# Fitting a nanobody to 3-hydroxybutyryl-CoA dehydrogenase

How does a binder grip a surface that mixes exposed backbone, greasy side chains and negative charge? Our site, on 3-hydroxybutyryl-CoA dehydrogenase from Chloroflexota, presents all of these across a strand and its neighbouring helices and loops. Covering the nonpolar parts displaces water, but any polar group buried along the way needs a new partner.

The target sequence is: MKVAIAGERPFVQEIGKLCVEAGHDTVVYLVEDFHSAVQSGWAMPEAANADVAIELHNETAASKEELLVSLGAAIPPNALLFTSALATSVTQAASWVRNPERVIGFGVVPPIKRQGIVELAKGLLTTDETLERAMQFAATMNYESVVVADGPGLVRARTICCLINEAAGALLEGVATAADIDKAMKLGTNYPYGPLEWGDYIGLDTVLGVMNGLFNEWGEDRYRPSPMLKRLVQARKLGRKTGAGFYQYEKS

The starting nanobody is: EVQLVESGGGVVQPGGSLRLSCAASGFTVSDYVMYWYRQAAGIERELIARILTDGTTNYVDSVKGRFTISRDNSENTMYLQMNSLRAEDTGLYYCAKNLYKNARFYELIWGQGTLVTVSS

Folding the sequences together gives this model.
């Protein structure tokens, strides 16, 4: 199929790799390049023939909206449009595009595996046909689909980010060291990562975005981001990608 | 081993012409989407032209009508013909290819670059 991907690193690279390896004819735009490519006429020919578009931008709601408006205008009216449902509900994302019935939400949490389970969510405007098309596309990528209800972070990102946020609170309160919190959680749950090292792998800006999305959706204090998480993001200590987060990392 | 080697850069007066070459080894140029990028001092690399596997070409507005991308499959070489050069065309010029045959704009492999200076 012809696939157009637009968003941010590392998500576009990881999803782009999956699409390319599945044999799809794939074009990838970084957010910063997408608007220039549209203005120069390069995005319009590529996007105008897309069967599927995948939006992977969760930095801010405003920048996500700007990308979705432009991407939705550039692709065919009936093209399938996947939106990454981390910080923003599928319904909210769909409300920004002119053909909202074609919008399907999906959830990705790094590390992205070559095969497995993908969460799919309809917004209020999404049709059952769109969901069926999304499940068929996921199968081309060797993914089994699990249908979940709409909301920021869906199931995996919501649950993992809430766990990371709680662990950040424990760290701030001096309950234990970061290493001991992660050790306790790994041994107690048999998860592949402790919450703090997982947060550093995902990117603390992404974790904060999911927590803010949940807080904005539900208005409940249990979703309020920990001050430690907020301060790390303000300091641009975003985890592995910046060389520091909850932990310190070696360059290269 | 995949390699891209740019050549043909130099100093030229405004209004002048240069032809850049990108010699490829380890792959066939016609099997991949190929690109020219440039980088002025203190600025990130900018895309200026591409050639698709079917021979279709695209240019950014700042070079359209002045620059022509082409390839010679028998020499396994891509070219950038630059005419009506301007001072703002000064920079380091890179050729690039997609890592994958079925991808565009991303997963690029880069050459080392060739310097173009447009000055009187």
């Amino acid at each position: 199929m012809k696939v157009a991907i637009a968003g941010e690193r590392p998500f576009v690279q990881e999803i782009g790799k999956l699409c390319v390896e599945a044999g799809h004819d794939t074009v990838v735009y970084l957010v910063e390049d997408f608007h220039s490519a549209v203005q120069s006429g390069w995005a319009m020919p590529e996007a105008a023939n897309a069967d599927v578009a995948i939006e992977l931008h969760n930095e801010t709601a405003a920048s996500k909206e700007e990308l979705l408006v432009s991407l939705g205008a550039a692709i065919p009216p009936n093209a399938l449009l996947f939106t990454s449902a981390l910080a923003t509900s599928v319904t909210q994302a769909a409300s920004w595009v002119r053909n909202p019935e074609r919008v399907i939400g999906f959830g990705v949490v790094p590390p992205i595996k070559r095969q497995g389970i993908v969460e799919l969510a309809k917004g209020l405007l999404t049709t059952d046909e769109t969901l069926e098309r999304a499940m068929q596309f996921a199968a081309t990528m060797n993914y089994e689909s699990v249908v979940v209800a709409d909301g920021p972070g869906l199931v995996r990102a919501r649950t993992i980010c809430c766990l990371i946020n709680e662990a950040a609170g424990a760290l701030l309160e001096g309950v234990a060291t970061a290493a001991d919190i992660d050790k306790a959680m790994k041994l107690g749950t048999n998860y592949p990562y402790g919450p703090l090292e997982w947060g550093d792998y995902i990117g603390l800006d992404t974790v904060l975005g999911v927590m803010n999305g949940l807080f904005n959706e539900w208005g409940e204090d249990r979703y309020r981001p920990s001050p430690m998480l907020k301060r790390l993001v303000q300091a641009r200590k975003l985890g592995r990608k910046t060389g520091a987060g909850f932990y310190q990392y070696e360059k290269s | 081993e995949v390699q891209l080697v740019e050549s043909g850069g130099g100093v030229v007066q405004p209004g002048g012409s240069l032809r850049l070459s990108c010699a490829a080894s380890g792959f066939t140029v016609s099997d991949y989407v190929m690109y020219w990028y440039r980088q002025a001092a203190g600025i990130e690399r900018e895309l200026i032209a591409r050639i698709l596997t079917d021979g279709t070409t695209n240019y950014v507005d700042s070079v359209k009508g002045r620059f022509t991308i082409s390839r010679d499959n028998s020499e396994n070489t891509m070219y950038l013909q630059m005419n009506s050069l301007r001072a703002e065309d000064t920079g380091l010029y890179y050729c690039a290819k997609n890592l994958y045959k079925n991808a565009r704009f991303y997963e690029l492999i880069w050459g080392q670059g060739t310097l173009v200076t447009v000055s009187s």

Residues are numbered sequentially along each chain, without an antibody scheme. Every structure here, like every gain, loss or tie, is computed rather than measured.

At the start, the nanobody's CDR3 loop pairs with the target strand, backbone to backbone, through Asn102 and Arg104. Nearby, its Tyr100 lies on target Val20, and its Tyr106 on target Gln13 and Val28. Binder Leu47, Arg50, Asn58, Val60 and Phe105 gather around target Trp42.

## Round 1

We begin with p.Tyr106Glu, which is expected to reduce affinity. The tyrosine rests against target Gln13 and Val28, whereas the glutamate variant cannot be placed reliably. A charge is probably a poor substitute for a ring on this partly nonpolar patch. We keep the starting design.

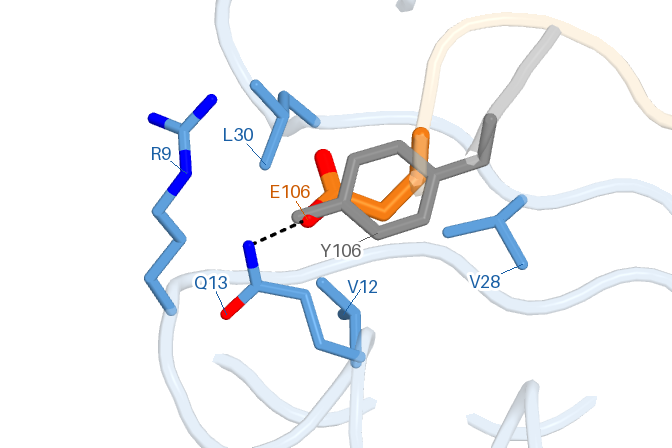
Here is p.Tyr106Glu, with the old side chain gray, the new one orange, and target residues including Gln13 and Val28 blue. Each close-up shows one of several predicted models, with close polar atoms joined by dashes; the text follows the consensus of the predictions, so the two can differ.

## Round 2

The CDR3 combination p.Arg104Tyr/p.Phe105Met/p.Tyr106Ile is expected to hurt. It removes the arginine's salt bridges to target Asp25 and Glu46, the phenylalanine ring on Val27 and Trp42, and the tyrosine ring on Gln13 and Val28. No dependable pose shows what replaces them, and we cannot single out a culprit. The start stands.

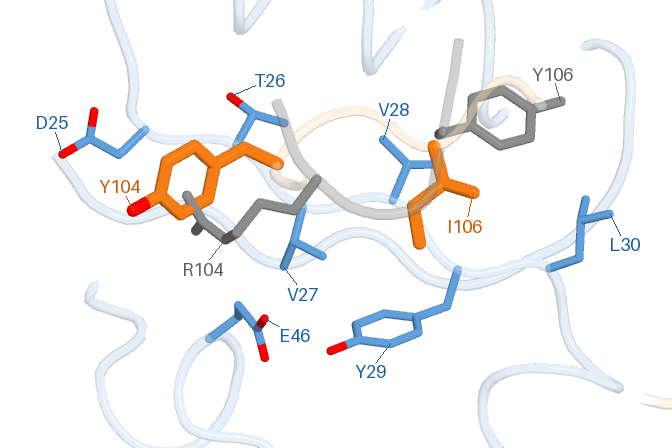
We see p.Arg104Tyr/p.Tyr106Ile beside target Asp25 through Leu30 and Glu46.

## Round 3

With p.Tyr100His/p.Phe105Tyr/p.Tyr106His, the nanobody is expected to be a weaker binder. The original rings cover target Val20, Val27 and Val28, respectively. Each replacement is more polar, which may suit those valines less well, although the new binding geometry is uncertain. We keep none of them.

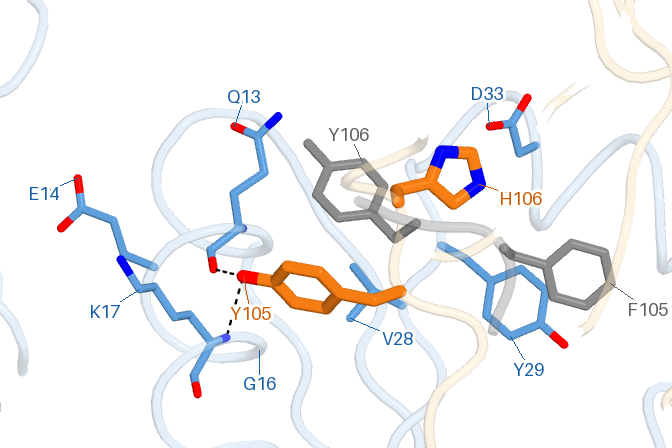
This view shows p.Phe105Tyr/p.Tyr106His with target Gln13, Lys17, Val28 and Tyr29.

## Round 4

Next, p.Asn102Leu/p.Arg104Glu/p.Phe105Ile is expected to lower affinity. Leucine cannot reproduce the asparagine's side-chain hydrogen bonds to the backbone of target Val20 and His24. Glutamate would face the acidic Asp25 and Glu46, and isoleucine takes a ring away from Trp42. Repulsion is plausible, but we lack a trustworthy pose to check it, and the start remains our reference.

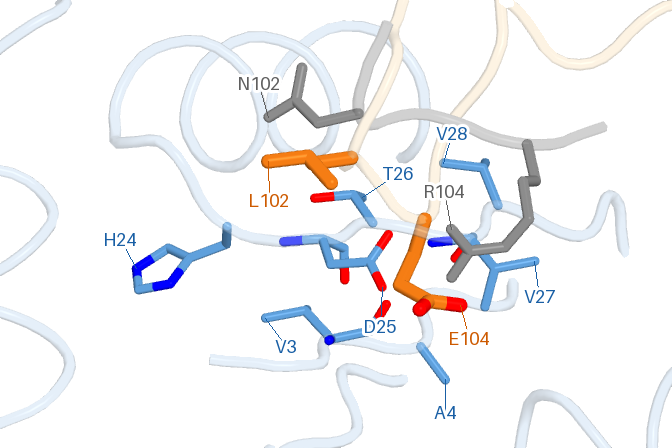
Laid onto the earlier pose, p.Asn102Leu/p.Arg104Glu appears beside target His24 through Val28.

## Round 5

The single mutation p.Tyr106Phe is expected to enhance affinity greatly. The ring retains target Gln13 and Val28 and now also meets Gly16, Lys17 and Val20 along the helix. Shedding the hydroxyl probably lets it settle in without burying a polar group. Although binder Asn58 loses touch with target Trp42, this becomes the best design so far.

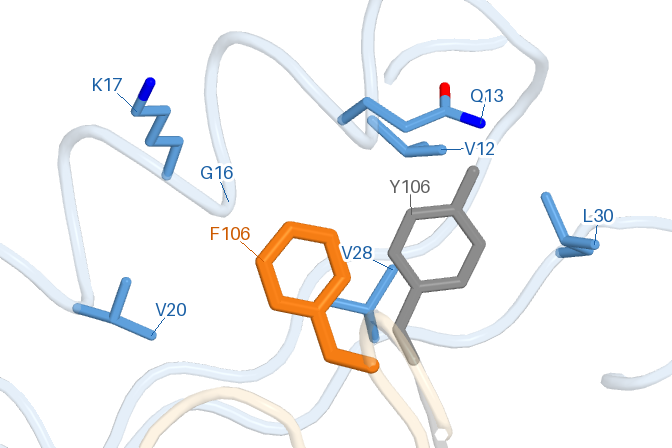
Target Gln13, Gly16, Lys17, Val20 and Val28 surround p.Tyr106Phe.

## Round 6

Adding p.Asn58Glu/p.Tyr59Leu/p.Arg104Tyr is expected to help. In CDR2, Glu58 regains contact with target Trp42, and Leu59 just grazes it. In CDR3, Tyr104 gives up the salt bridge to target Glu46 but preserves the backbone pairing and lies across Asp25, Thr26, Val27 and Glu46. Broader packing may repay the lost charge pair, though the credit belongs to the set. All three mutations go forward.

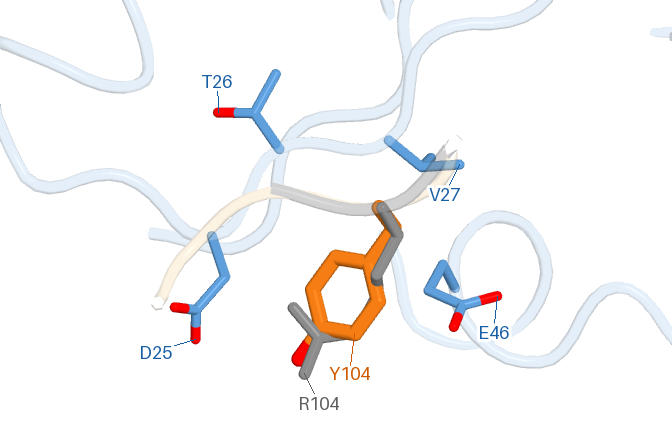
Here p.Arg104Tyr is drawn with target Asp25, Thr26, Val27 and Glu46.

## Round 7

The variant p.Arg50Gly/p.Glu58Tyr/p.Phe106Pro is expected to be a much weaker binder. Glycine removes the CDR2 salt bridge to target Glu46, tyrosine adds bulk where glutamate meets Trp42, and proline removes the aromatic ring from the helix. Proline may also distort CDR3, but no reliable complex emerges to tell us. We discard the set.

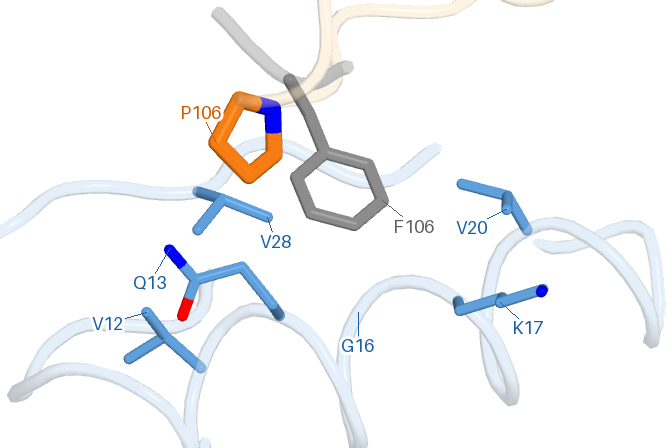
Superimposed on the earlier pose, p.Phe106Pro is shown with target Gln13, Gly16, Lys17 and Val20.

## Round 8

Back in CDR3, p.Asn102Leu/p.Ala103Thr/p.Tyr104Met is expected to hurt badly. We lose the amide that bonds to the backbone of target Val20 and His24, and the ring lying along the strand. Threonine enlarges a residue that only brushes target Val20 and Thr26. The variant's placement is uncertain, so unsatisfied backbone groups and crowding remain guesses. Nothing is carried forward.

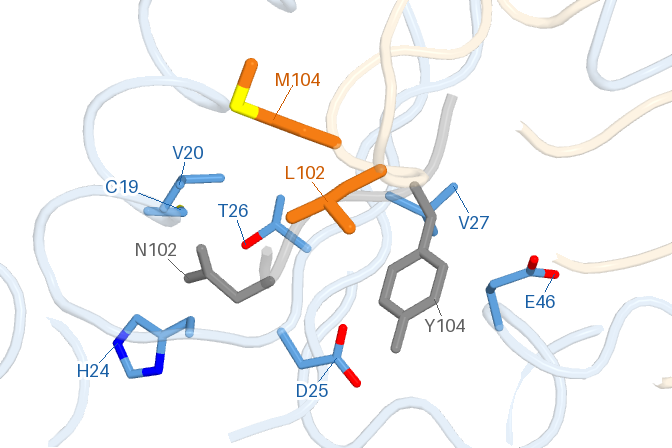
The view covers p.Asn102Leu/p.Tyr104Met and target Val20, His24 through Val27, and Glu46.

## Round 9

Now p.Asn98Asp/p.Tyr104Thr/p.Phe105Met is expected to enhance affinity. Binder Thr104 keeps the backbone bonds to target Thr26 and Val28 and still touches Val27 and Glu46. Met105 settles onto target Val27 and Tyr29, which phenylalanine by now only skims, perhaps because a flexible chain fits more easily. Position 98 has no lasting contact before or after.

Elsewhere, binder Arg50 gains packing on target Trp42, Leu52 reaches Pro45, and Glu58 bonds to the Ala43 backbone, while binder Val60 and Asn102 lose packing. We cannot separate the contributions, and the whole set enters the best design so far.

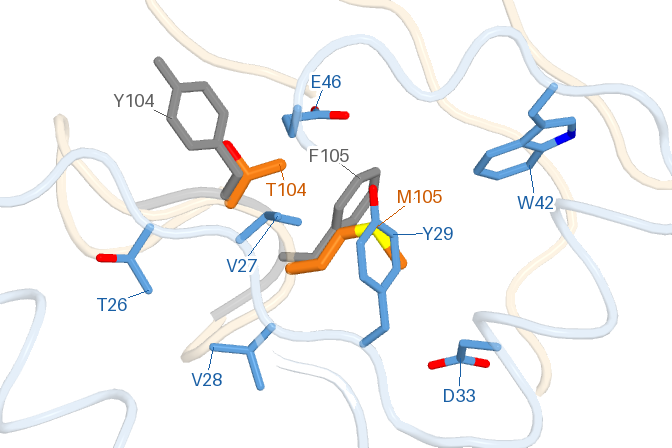
We see p.Tyr104Thr/p.Phe105Met with target Thr26 through Tyr29, Trp42 and Glu46.

## Round 10

The combination p.Glu58Asn/p.Asn102Lys/p.Thr104Lys is expected to leave affinity about the same. Binder Asn58 still touches target Trp42 but loses the bonds to the Ala43 and Met44 backbone, while binder Arg50 picks up Ala43. Lys102 trades bonds to target Val20 and His24 for one to the Gly23 backbone and a salt bridge with Asp25. Lys104 keeps threonine's contacts. The exchanges seem to cancel, and we stay with the round 9 design.

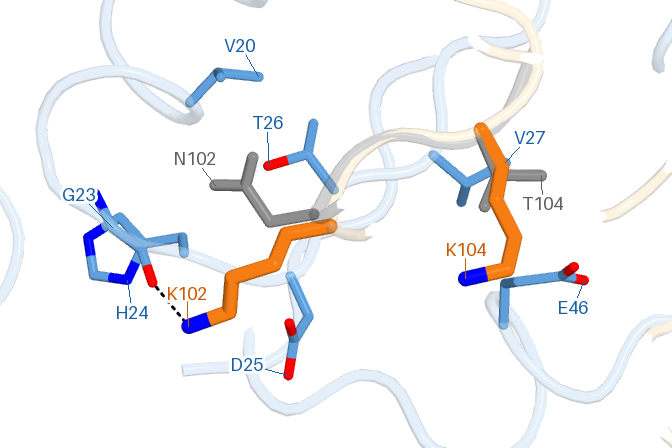
Target Gly23, Asp25, Thr26 and Glu46 accompany p.Asn102Lys/p.Thr104Lys.

## Round 11

Introducing p.Arg50Gln/p.Tyr100Glu/p.Phe106Ile is expected to reduce affinity sharply. Gln50 stays on target Trp42 without the salt bridge to Glu46, Glu100 hardly reaches Val20, and Ile106 lets go of Gln13, Lys17 and Val20 while gaining Thr26. Binder Asn102 also loses its side-chain hydrogen bonds. Several anchors appear to loosen together, and we drop the variant.

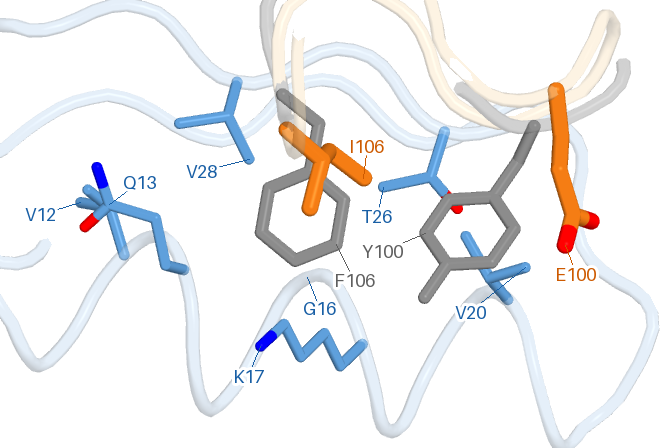
Here p.Tyr100Glu/p.Phe106Ile appears with target Gly16, Val20, Thr26 and Val28.

## Round 12

On its own, p.Arg50Asn is expected to hurt severely. Arginine lies against target Trp42 while pairing with Glu46, and without it no convincing pose is found. Since nothing else is mutated, we can infer that its reach, its charge or both matter. Arg50 stays.

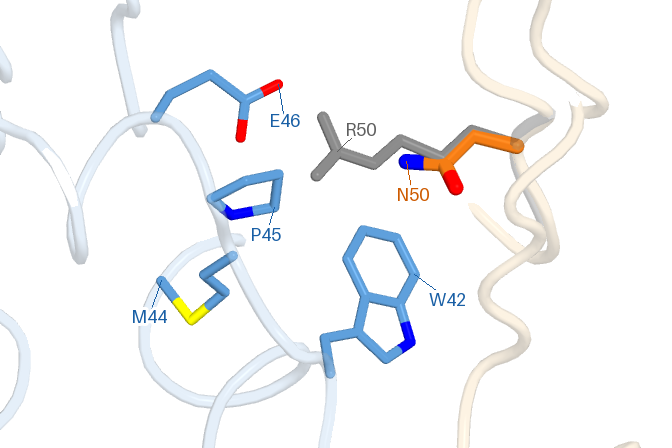
Placed on the earlier pose, p.Arg50Asn is shown near target Trp42, Met44, Pro45 and Glu46.

## Round 13

With p.Phe106Trp, the design is expected to be a weaker binder. Tryptophan still covers target Gly16, Lys17, Val20 and Val28, and exchanges packing on Gln13 for a hydrogen bond to its backbone. However, binder Tyr100 comes away from target Val20, suggesting that the larger ring fits at a neighbour's expense. We keep phenylalanine.

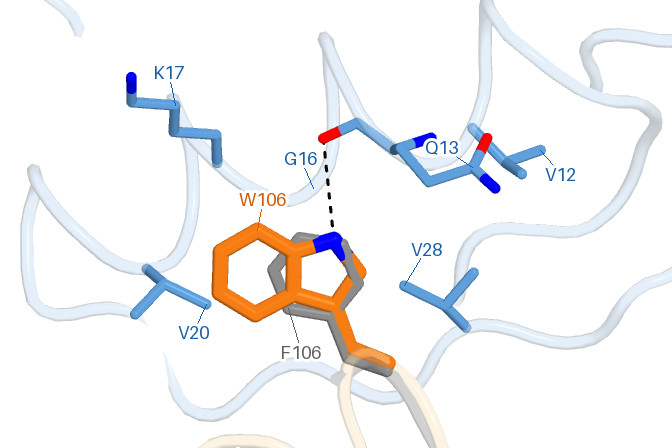
This close-up shows p.Phe106Trp among target Gln13, Gly16, Lys17, Val20 and Val28.

## Round 14

The set p.Glu58Tyr/p.Leu59Ile/p.Thr104Ile is expected to reduce affinity substantially. Ile104 reproduces threonine's contacts, but Tyr58 moves to target Pro45, abandoning Trp42 and the backbone of Ala43 and Met44. Ile59 lacks leucine's backbone bond to target Trp42. Binder Leu52 also leaves target Pro45, and framework Asp61 and Lys64 lose their bonds to target Ser40. This points toward the CDR2 mutations without isolating either, and we reject the set.

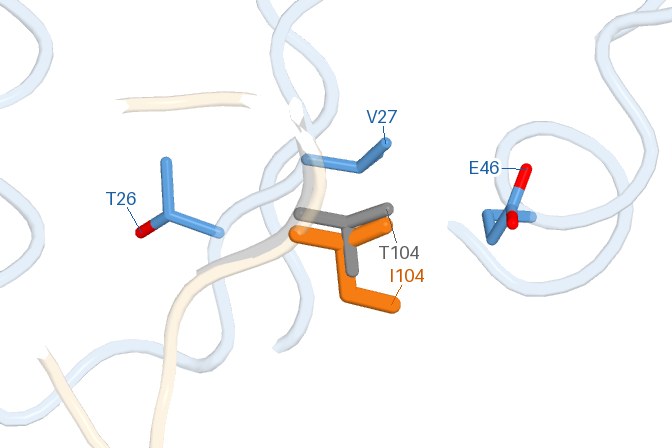
We see p.Thr104Ile beside target Thr26, Val27 and Glu46.

## Round 15

Making p.Arg50Ile/p.Glu58Asp/p.Asn102Ser is expected to give a far weaker binder. Isoleucine cannot form a salt bridge with target Glu46, and the shorter aspartate and serine may fall short of the target backbone that their predecessors reach. With no credible pose, that remains an inference. The best design so far is unchanged.

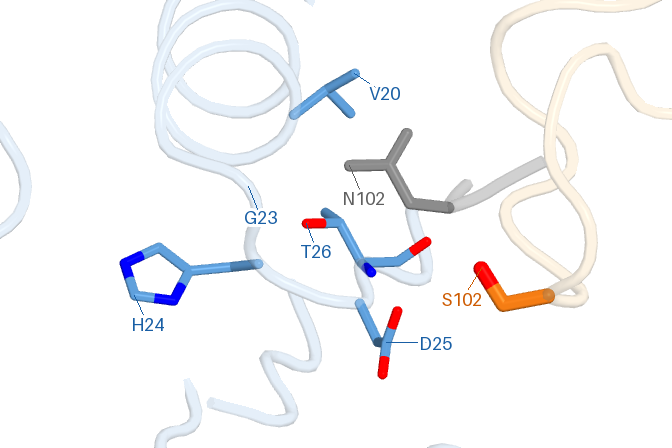
Overlaid on the earlier pose, p.Asn102Ser is drawn with target Val20 and Gly23 through Thr26.

## What this target wants

The overall best design comes from round 9: EVQLVESGGGVVQPGGSLRLSCAASGFTVSDYVMYWYRQAAGIERELIARILTDGTTELVDSVKGRFTISRDNSENTMYLQMNSLRAEDTGLYYCAKDLYKNATMFELIWGQGTLVTVSS

It carries p.Asn58Glu/p.Tyr59Leu/p.Asn98Asp/p.Arg104Thr/p.Phe105Met/p.Tyr106Phe, has a confidently modelled interface, and is expected to be a much stronger binder than the start.

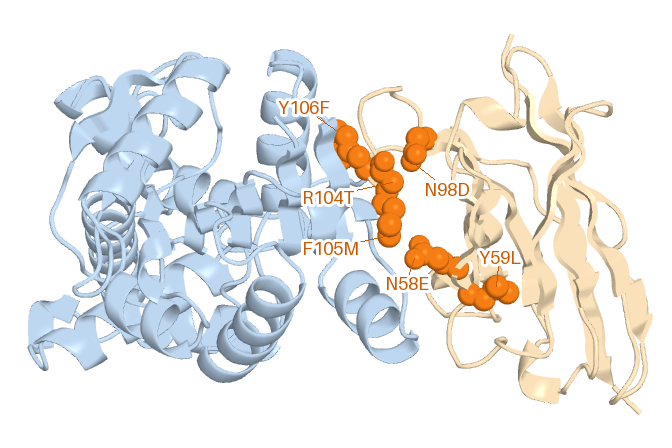
The final complex has the target in pale blue and the binder in pale orange, with mutated side chains as orange spheres.

The predictions most clearly favor phenylalanine at binder position 106, against the target helix and Val28, and arginine at 50, spanning target Trp42 and Glu46. They also favor a CDR3 paired with the target strand through positions 102 and 104. Position 102 appears to suit a polar side chain that reaches target backbone, such as asparagine or lysine, while 104 accepts several side chains and needs no positive charge.

With less certainty, because these positions change in groups, the predictions favor binder Tyr100 on target Val20, Met105 on Val27 and Tyr29, and Glu58 and Leu59 along the Trp42 loop. They argue against charge, a hydroxyl or extra bulk at 106, and against shorter, neutral side chains at 50. More tentatively, they also advise against leucine at 102 and tyrosine at 58.